# Designing a minibinder against an archaeal HTH arsR-type protein

The target is an HTH arsR-type domain-containing protein from Archaea.

Target sequence: MDNLLGQFTGNPEKEFHIRKLAKMEKTSPSTVSKYLKYLEKQGILKVRKLSNHLFYQANEGSDGFRRLKRRMVREAIEQSGILESLQREFNEPEAMILFGSAAKGEDRPQSDIDIALITATKKDIALSVLEKKLGRKLHLFQFSRKDIDDMKAGNRELLNTLVNGDILSGYWELFR

Starting binder: MKKVKLSKRSRKTLERLAEKVPDEDKPTFDAAMKEFLENGTLSEESKEKLRQGSGGYMLLVLHTLQKEAKRQ

Predicted starting complex, target first:
């Protein structure tokens, strides 16, 4: 059923008939129908009836669908191996934080992935290898503790963005 | 009147951010860059315009320019 969820997250404006989804998943219409009803009950999908046929679509503005997208992006990052690569390259950063639209579940299917590193080690690396592993473009932002302290004085809005991000690895202390 | 120099790292960061800024925010980004390169700092009005940008990238522009202002 992971491919089924990917159809809705990758095509949020598209409506799907149960039989089409069952063919795509190589399973019975009754199995798909049960899963779609569950997802609709959870607020992840919405349903429309037309001429005795049910059509399902991503419930794109809902908290349920946003939570699904957040979970799927996090799983993709974890399965890609990029966190392990970043651990080695930056000598175990204090934290790796997913932020931006993906952290809010508001990303488009082709949106870039924004990751912040809380790290004493700043360096330029070629992102293309990591992007191939992830299958999406990656933007990497590197912040030292001095950068965090400067934000406290002059850019608390950016700090709020980072604090509300998803911690992918490690932890960081805003106040020391 | 001397022009402000950006560090190589900040210039690369701002170039990448410029590619990410939505078209609706590009005039604000351009104006902030011009003001900074002329004055070495940003007015409070310019900082507030950057904070109001969509997508959060304008906050990263603000961070980078504030960092450069301290270096001057």
């Amino acid at each position: 059923m992971d491919n089924l969820l990917g159809q809705f997250t990758g095509n949020p404006e598209k409506e799907f008939h149960i039989r089409k989804l069952a063919k795509m998943e190589k399973t019975s219409p009754s199995t798909v129908s049960k899963y779609l009803k569950y997802l609709e009950k959870q607020g992840i999908l919405k349903v429309r009836k037309l001429s005795n046929h049910l059509f399902y679509q991503a419930n794109e503005g809902s908290d349920g669908f946003r939570r699904l997208k957040r979970r799927m992006v996090r799983e993709a990052i974890e399965q890609s191996g990029i966190l392990e690569s970043l651990q080695r390259e930056f000598n175990e950063p204090e934290a790796m934080i997913l932020f931006g639209s993906a952290a809010k579940g508001e990303d488009r299917p082709q949106s870039d992935i924004d990751i912040a590193l809380i790290t004493a080690t700043k360096k330029d690396i070629a992102l293309s290898v990591l992007e191939k592993k992830l299958g999406r473009k990656l933007h990497l932002f590197q912040f030292s503790r001095k950068d965090i302290d400067d934000m406290k004085a002059g850019n608390r809005e950016l700090l709020n963005t980072l604090v509300n991000g998803d911690i992918l690895s490690g932890y960081w202390e805003l106040f020391r | 009147m001397k022009k402000v120099k950006l560090s190589k790292r900040s210039r690369k960061t701002l170039e990448r951010l410029a590619e990410k800024v939505p078209d609706e925010d590009k005039p604000t980004f351009d104006a902030a860059m011009k003001e900074f390169l002329e004055n070495g700092t940003l007015s409070e009005e310019s900082k507030e315009k950057l904070r109001q940008g969509s997508g959060g990238y304008m906050l990263l522009v603000l961070h980078t320019l504030q960092k450069e202002a301290k270096r001057q």

All structures and effects described here come from computation, not from experiment.

## Helices 3 and 4 and the target's aromatic patch

The first candidate changes binder Arg51 to Tyr in helix 3 and Leu60 to Met in helix 4. It comes out behind in the prediction, so the starting design remains the template, the best design so far. In the template, Arg51 forms a salt bridge with target Glu157, and Leu60 nestles among target Phe99, Phe141, Phe143 and Leu158. The candidate cannot be placed reliably on the target. Losing the charge pair or putting a more flexible chain in the hydrophobic patch could be responsible.

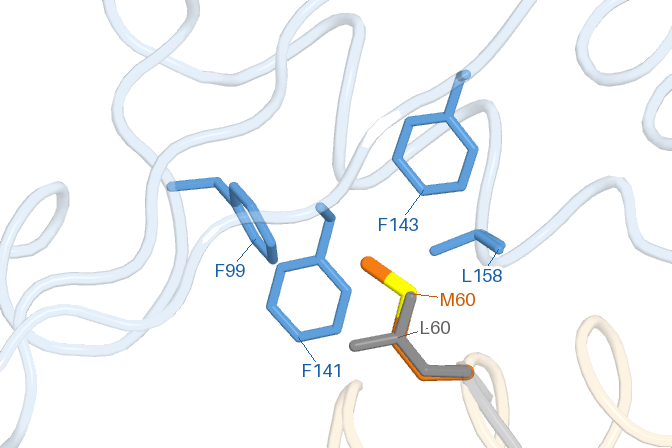
Binder Leu60 to Met beside target Phe99, Phe141, Phe143 and Leu158, with the old side chain gray, the new one orange and target residues blue. Dashes in these pictures mark polar contacts in a single prediction; a bond that most other predictions lack is treated as absent in the text.

## Helix 1 and the surface around target Asp112

The next candidate takes binder Lys20 to Arg in helix 1 and Gly56 to Glu in helix 4. The modelled interaction gets stronger. Arg20 keeps lysine's salt bridge to target Asp112 and its contact with His139, while its broad guanidinium-tipped chain adds packing against Asp112 and a hydrogen bond to His139. Glu56 reaches target Phe99, where glycine had no stable contact, although it sits near the like-charged Asp114. Either substitution could supply the gain, and both enter the template.

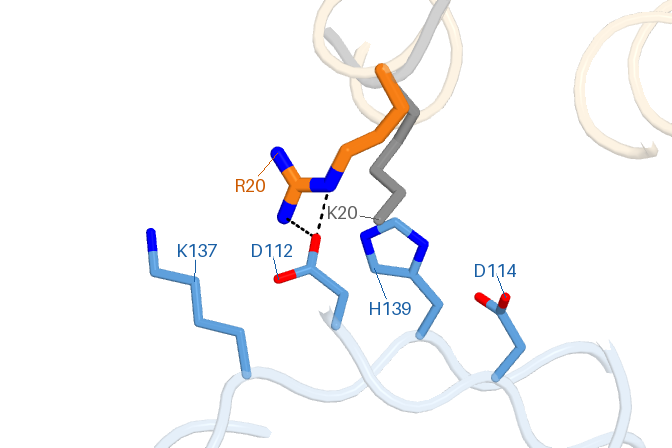
Binder Lys20 to Arg, with target Asp112, Asp114, Lys137 and His139.

Changing Leu17 to Phe and Arg20 to Ile, both in binder helix 1, is predicted to weaken binding. Phe17 lies against target Phe141 as leucine does. Ile20 still touches target His139 but can neither hydrogen-bond to it nor pair with Asp112. These losses seem the likelier cause, and new contacts elsewhere, including a salt bridge from binder Lys12 to target Asp124, apparently do not compensate. The template stays.

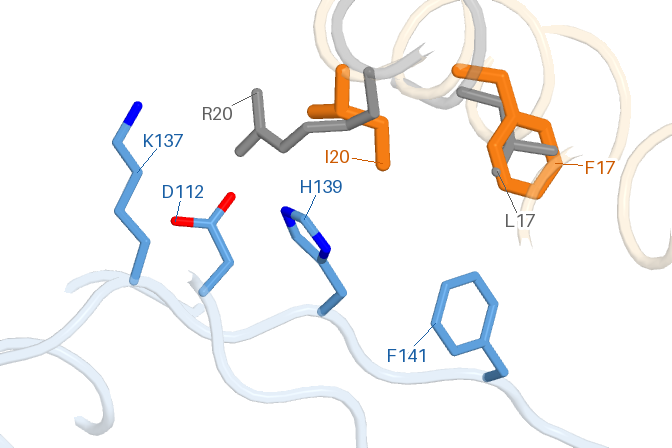
Binder Arg20 to Ile and Leu17 to Phe, with target Asp112, His139 and Phe141.

Binder Leu17 to Phe is next paired with Arg20 to Pro. The predicted effect is strongly negative, and no dependable complex emerges. Only position 20 differs from the previous candidate, so the extra damage traces to proline, which lacks a backbone amide hydrogen and probably disrupts helix 1. Neither substitution is kept.

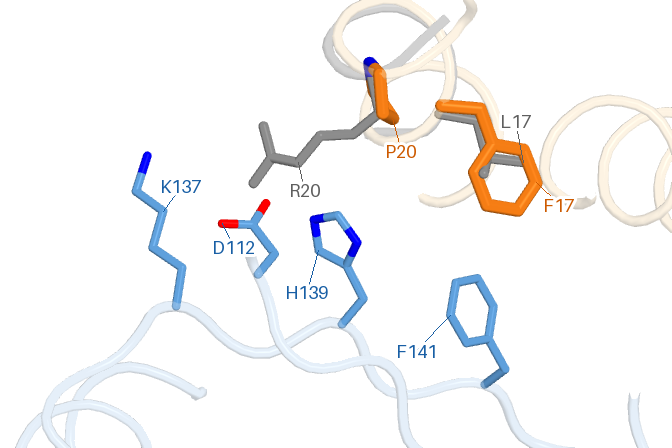
Binder Arg20 to Pro and Leu17 to Phe, with target Asp112, His139 and Phe141.

## Polar contacts across the interface

With binder Arg9 to Asn in helix 1 and Arg51 to His in helix 3, the prediction is essentially unchanged. Asn9 replaces a salt bridge to target Asp124 with a hydrogen bond and loses contact with Lys122 and Lys123. His51 gives up the salt bridge to target Glu157, but rests against Asn155 and Glu157 and hydrogen-bonds to the backbone of Arg156 and Glu157. The exchanges may roughly balance, and the template stands.

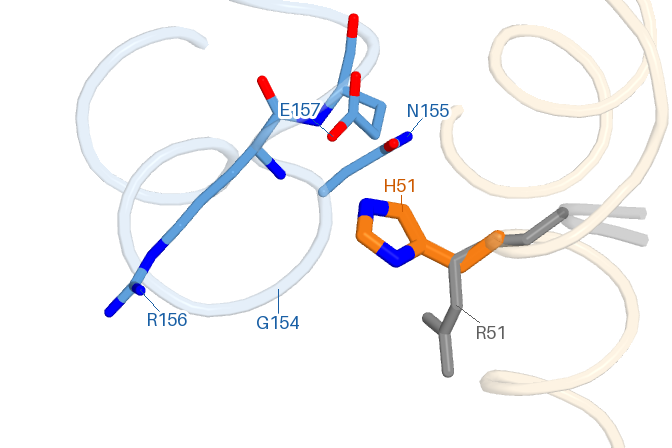
Binder Arg51 to His, with target Gly154, Asn155, Arg156 and Glu157.

Shortening binder Gln66 to Asn in helix 4 leaves the design about as likely to bind, by the model. Glutamine hydrogen-bonds to the backbone of target Gly154, which asparagine only grazes. That bond therefore seems to contribute little. The template keeps Gln66.

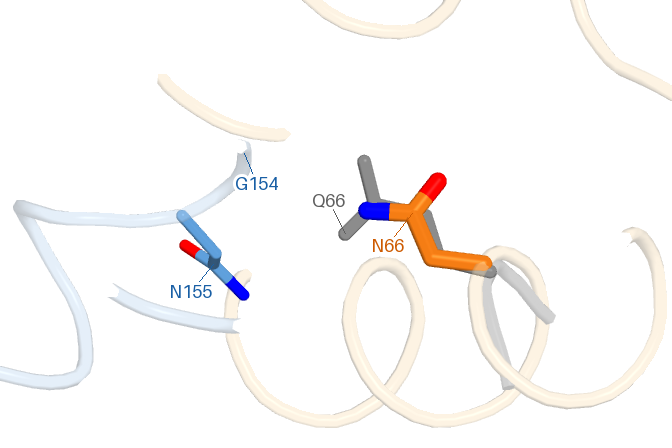
Binder Gln66 to Asn, with target Gly154 and Asn155.

A candidate carrying Arg51 to Ile and, in helix 4, Tyr57 to Trp comes out level in the prediction. Ile51 stays against target Glu157 without the salt bridge. Trp57 trades tyrosine's hydrogen bond to target Asp114 for packing against Asp114 and Phe141. Both substitutions may be neutral, or they may cancel, and the pair is set aside.

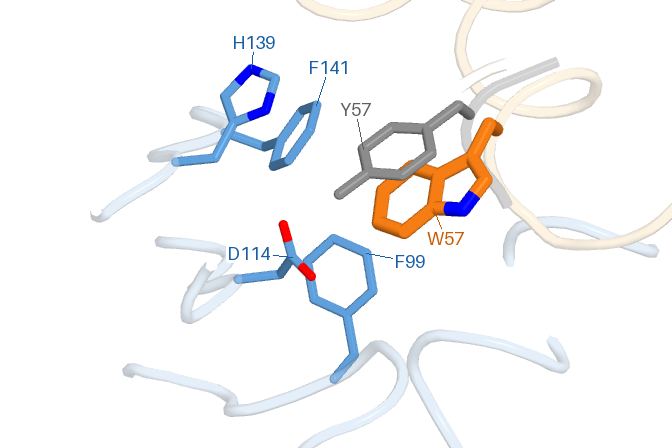
Binder Tyr57 to Trp, with target Phe99, Asp114, His139 and Phe141.

Combining Tyr57 to Trp with Lys67 to Ser, also in binder helix 4, is predicted to strengthen binding. Trp57 again lies against target Asp114 in place of the hydrogen bond. Lys67 pairs with target Asp147 but sits close to the positive Lys122, whereas the small, neutral serine only brushes Asp147. The like-charge approach of binder Glu56 to target Asp114 also disappears. Reduced repulsion and the larger ring are both plausible contributors, and both substitutions join the template.

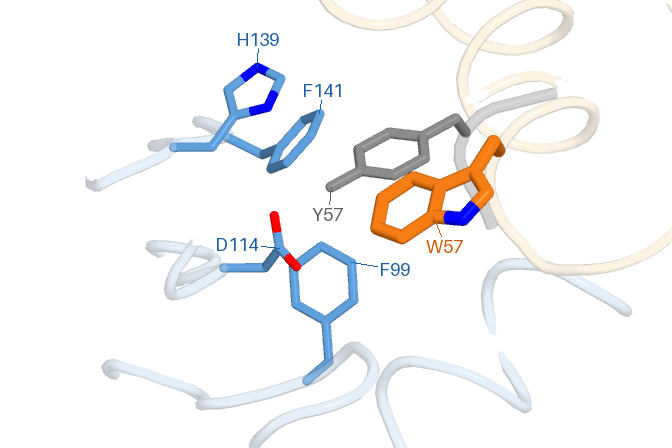
Binder Tyr57 to Trp amid target Phe99, Asp114, His139 and Phe141.

Binder Arg16 to Ser in helix 1, with Lys70 to Gln in helix 4, makes little predicted difference. Ser16 hydrogen-bonds to target His139, while the salt bridges from binder positions 16 and 20 to target Asp112 are lost. Gln70 hydrogen-bonds to target Lys146 and Asp150, where lysine is repelled by the former and attracted to the latter. The new bonds may offset the lost charge pairs. The template is unchanged.

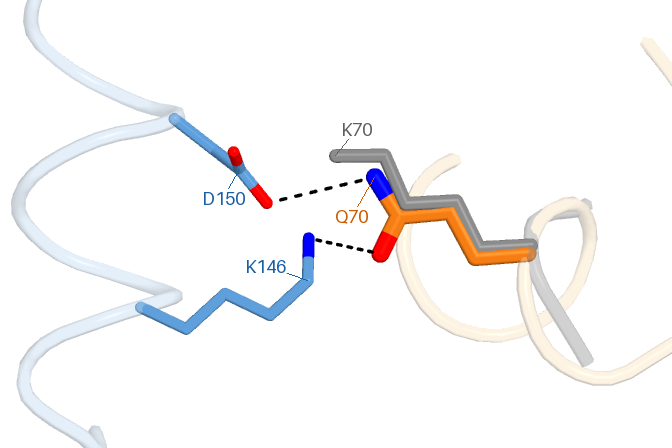
Binder Lys70 to Gln, with target Lys146 and Asp150.

## Binder position 20 and the middle of helix 4

On its own, binder Arg20 to Asn makes the modelled interaction much weaker. In the current template, arginine forms salt bridges with target Asp112 and Asp114, while asparagine offers only a hydrogen bond to His139. The previous candidate tolerates losing the Asp112 bridge, so what seems to matter is having a long, positive side chain at this acidic patch as a whole. Arg20 stays.

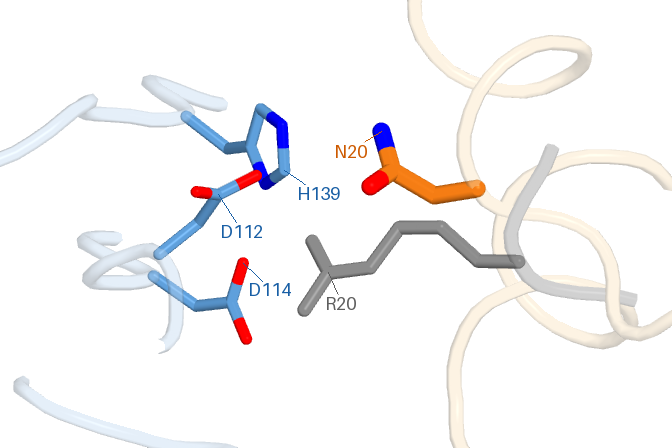
Binder Arg20 to Asn, with target Asp112, Asp114 and His139.

Changing His63 to Met and Gln66 to Trp in binder helix 4 puts the candidate far behind in the prediction. The binder shifts on the target. Trp66, replacing a glutamine that hardly makes contact, takes over the site of His63 against target Phe143, Asp147, Met151 and Leu158, and Met63 moves toward Phe99 and Phe141. In helix 1, binder Arg16, Leu17 and Arg20 lose their packing against target His139, Phe141 and Asp112, respectively. The new hydrophobic contacts appear to cost the wider fit, and both substitutions are dropped.

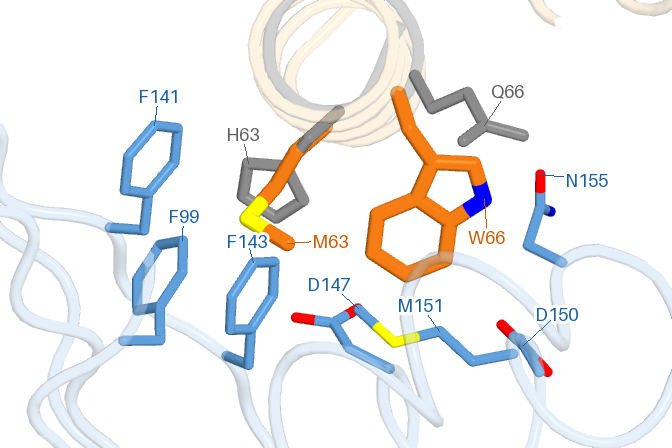
Binder His63 to Met and Gln66 to Trp, with the old binder overlaid on the new pose, near target Phe99, Phe141, Phe143, Asp147 and Met151.

With Arg20 to Lys and His63 to Phe, the binder is much less likely to bind, by the model. Lys20 keeps the salt bridges to target Asp112 and Asp114 but no longer packs against Asp112. Phe63 touches the same residues as histidine, and binder Leu62 loses target Asn155. These small differences do not explain so large a drop. The template is retained.

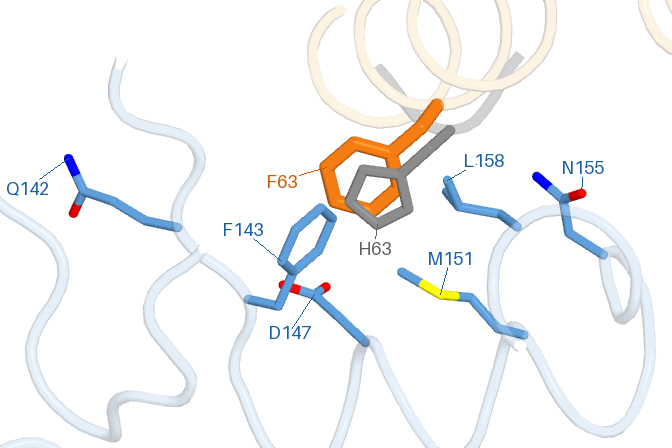
Binder His63 to Phe, with target Phe143, Asp147, Met151 and Leu158.

## Binder positions 59 and 60 beside target Leu158

The single substitution of binder Leu60 to Glu has a large negative predicted effect. The model finds no trustworthy arrangement for the complex. Leucine sits among target Phe99, Phe141, Phe143 and Leu158, where a carboxylate would presumably shed its water without finding a charged partner. Leu60 stays.

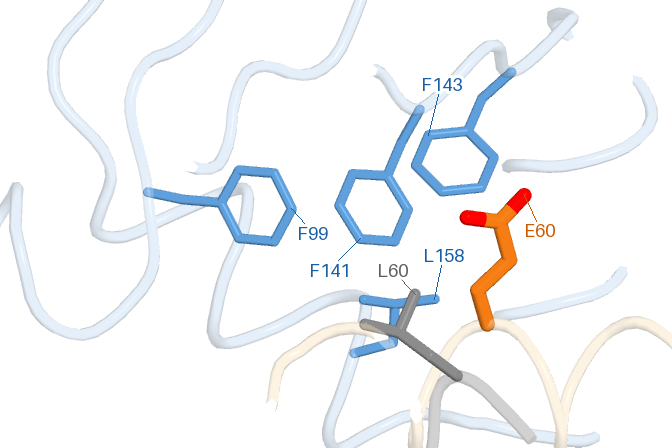
Binder Leu60 to Glu, with target Phe99, Phe141, Phe143 and Leu158.

Binder Leu59 to Arg with Leu60 to Lys is predicted to weaken binding greatly. In the template, Leu59 rests on target Glu157 and Leu158 and makes a backbone hydrogen bond to Asn155. The candidate's placement is too uncertain to read new contacts. The hydrophobic patch probably disfavors positive charge too, though Arg59 may share the blame. Neither is carried forward.

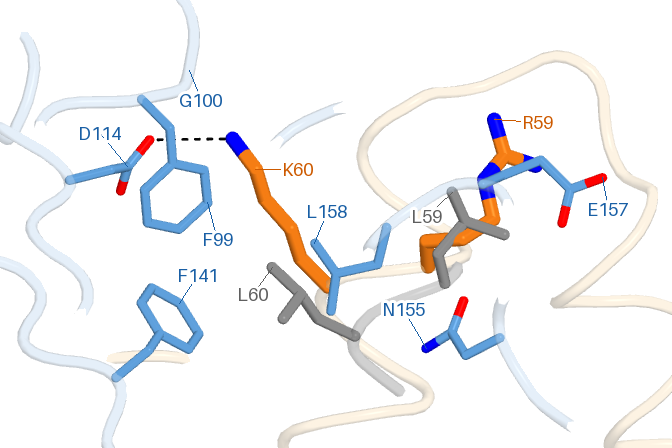
Binder Leu60 to Lys and Leu59 to Arg, with target Phe99, Phe141, Asn155, Glu157 and Leu158.

When binder Arg20 goes to Lys and Leu59 to Ile, the modelled interaction gets far weaker, again without a reliable structure. Both substitutions look conservative, but lysine has fewer hydrogen-bond donors than arginine, and isoleucine branches close to the backbone, which may fit helix 4 poorly. Their effects cannot be separated, and the template stands.

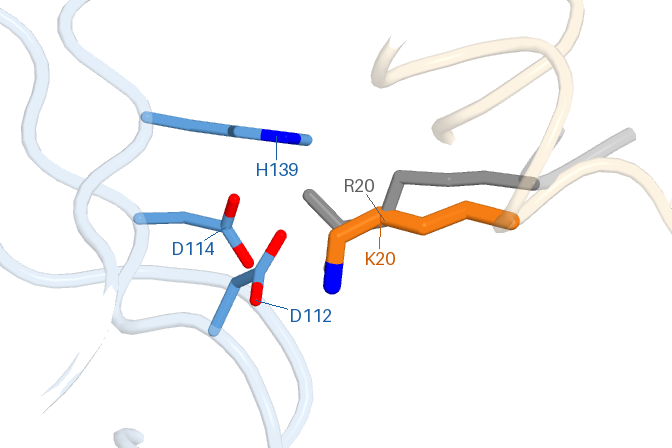
Binder Arg20 to Lys, with target Asp112, Asp114 and His139.

Binder Leu59 to Phe, made alone, comes out ahead in the prediction. Phe59 keeps the backbone hydrogen bond to target Asn155 and the packing against Glu157 and Leu158. Elsewhere, binder Arg16 gains a hydrogen bond to the backbone of target Leu138, and binder Glu56 meets target Thr161. The ring may cover the same surface more fully or settle the binder slightly differently. Phe59 enters the template.

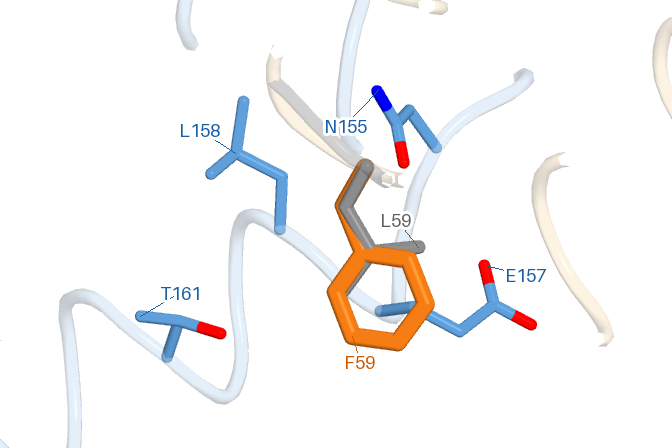
Binder Leu59 to Phe, with target Asn155, Glu157, Leu158 and Thr161.

## The whole interface

The best design carries Lys20 to Arg, Gly56 to Glu, Tyr57 to Trp, Leu59 to Phe and Lys67 to Ser. It comes out far ahead of the start in the prediction, with a confidently modelled interface.

Final binder: MKKVKLSKRSRKTLERLAERVPDEDKPTFDAAMKEFLENGTLSEESKEKLRQGSGEWMFLVLHTLQSEAKRQ

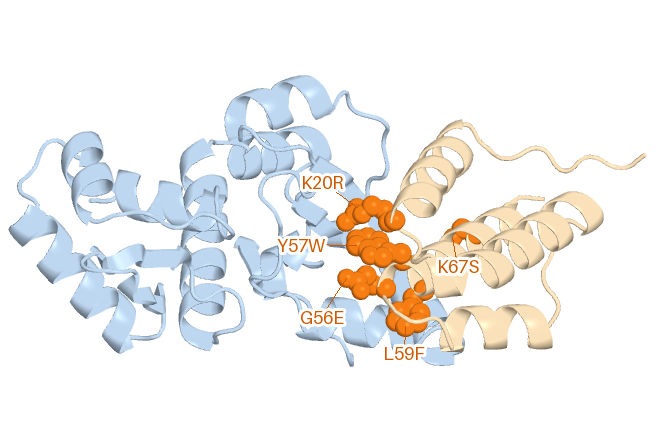
The final complex, with the target pale blue, the binder pale orange and side chains that differ from the start as orange spheres.

The predictions favor a binder whose helix 4 covers target Phe99, Phe141, Phe143 and Leu158, with leucine at position 60, phenylalanine at 59 and histidine retained at 63. On helix 1, they favor Arg20 facing target Asp112, Asp114 and His139. Binder Glu56, Trp57 and Ser67 belong to favorable pairs of substitutions, but none is tested alone. Binder positions 9, 16, 51 and 70 appear more forgiving, accepting other polar side chains in the pairs tried, and position 66 accepts asparagine.

The predictions argue against charge at binder position 60 and against proline or a shorter, uncharged side chain at 20. With less certainty, because the substitutions come paired, they also disfavor lysine at 20, arginine or isoleucine at 59, methionine at 60, and large hydrophobic replacements at 63 and 66.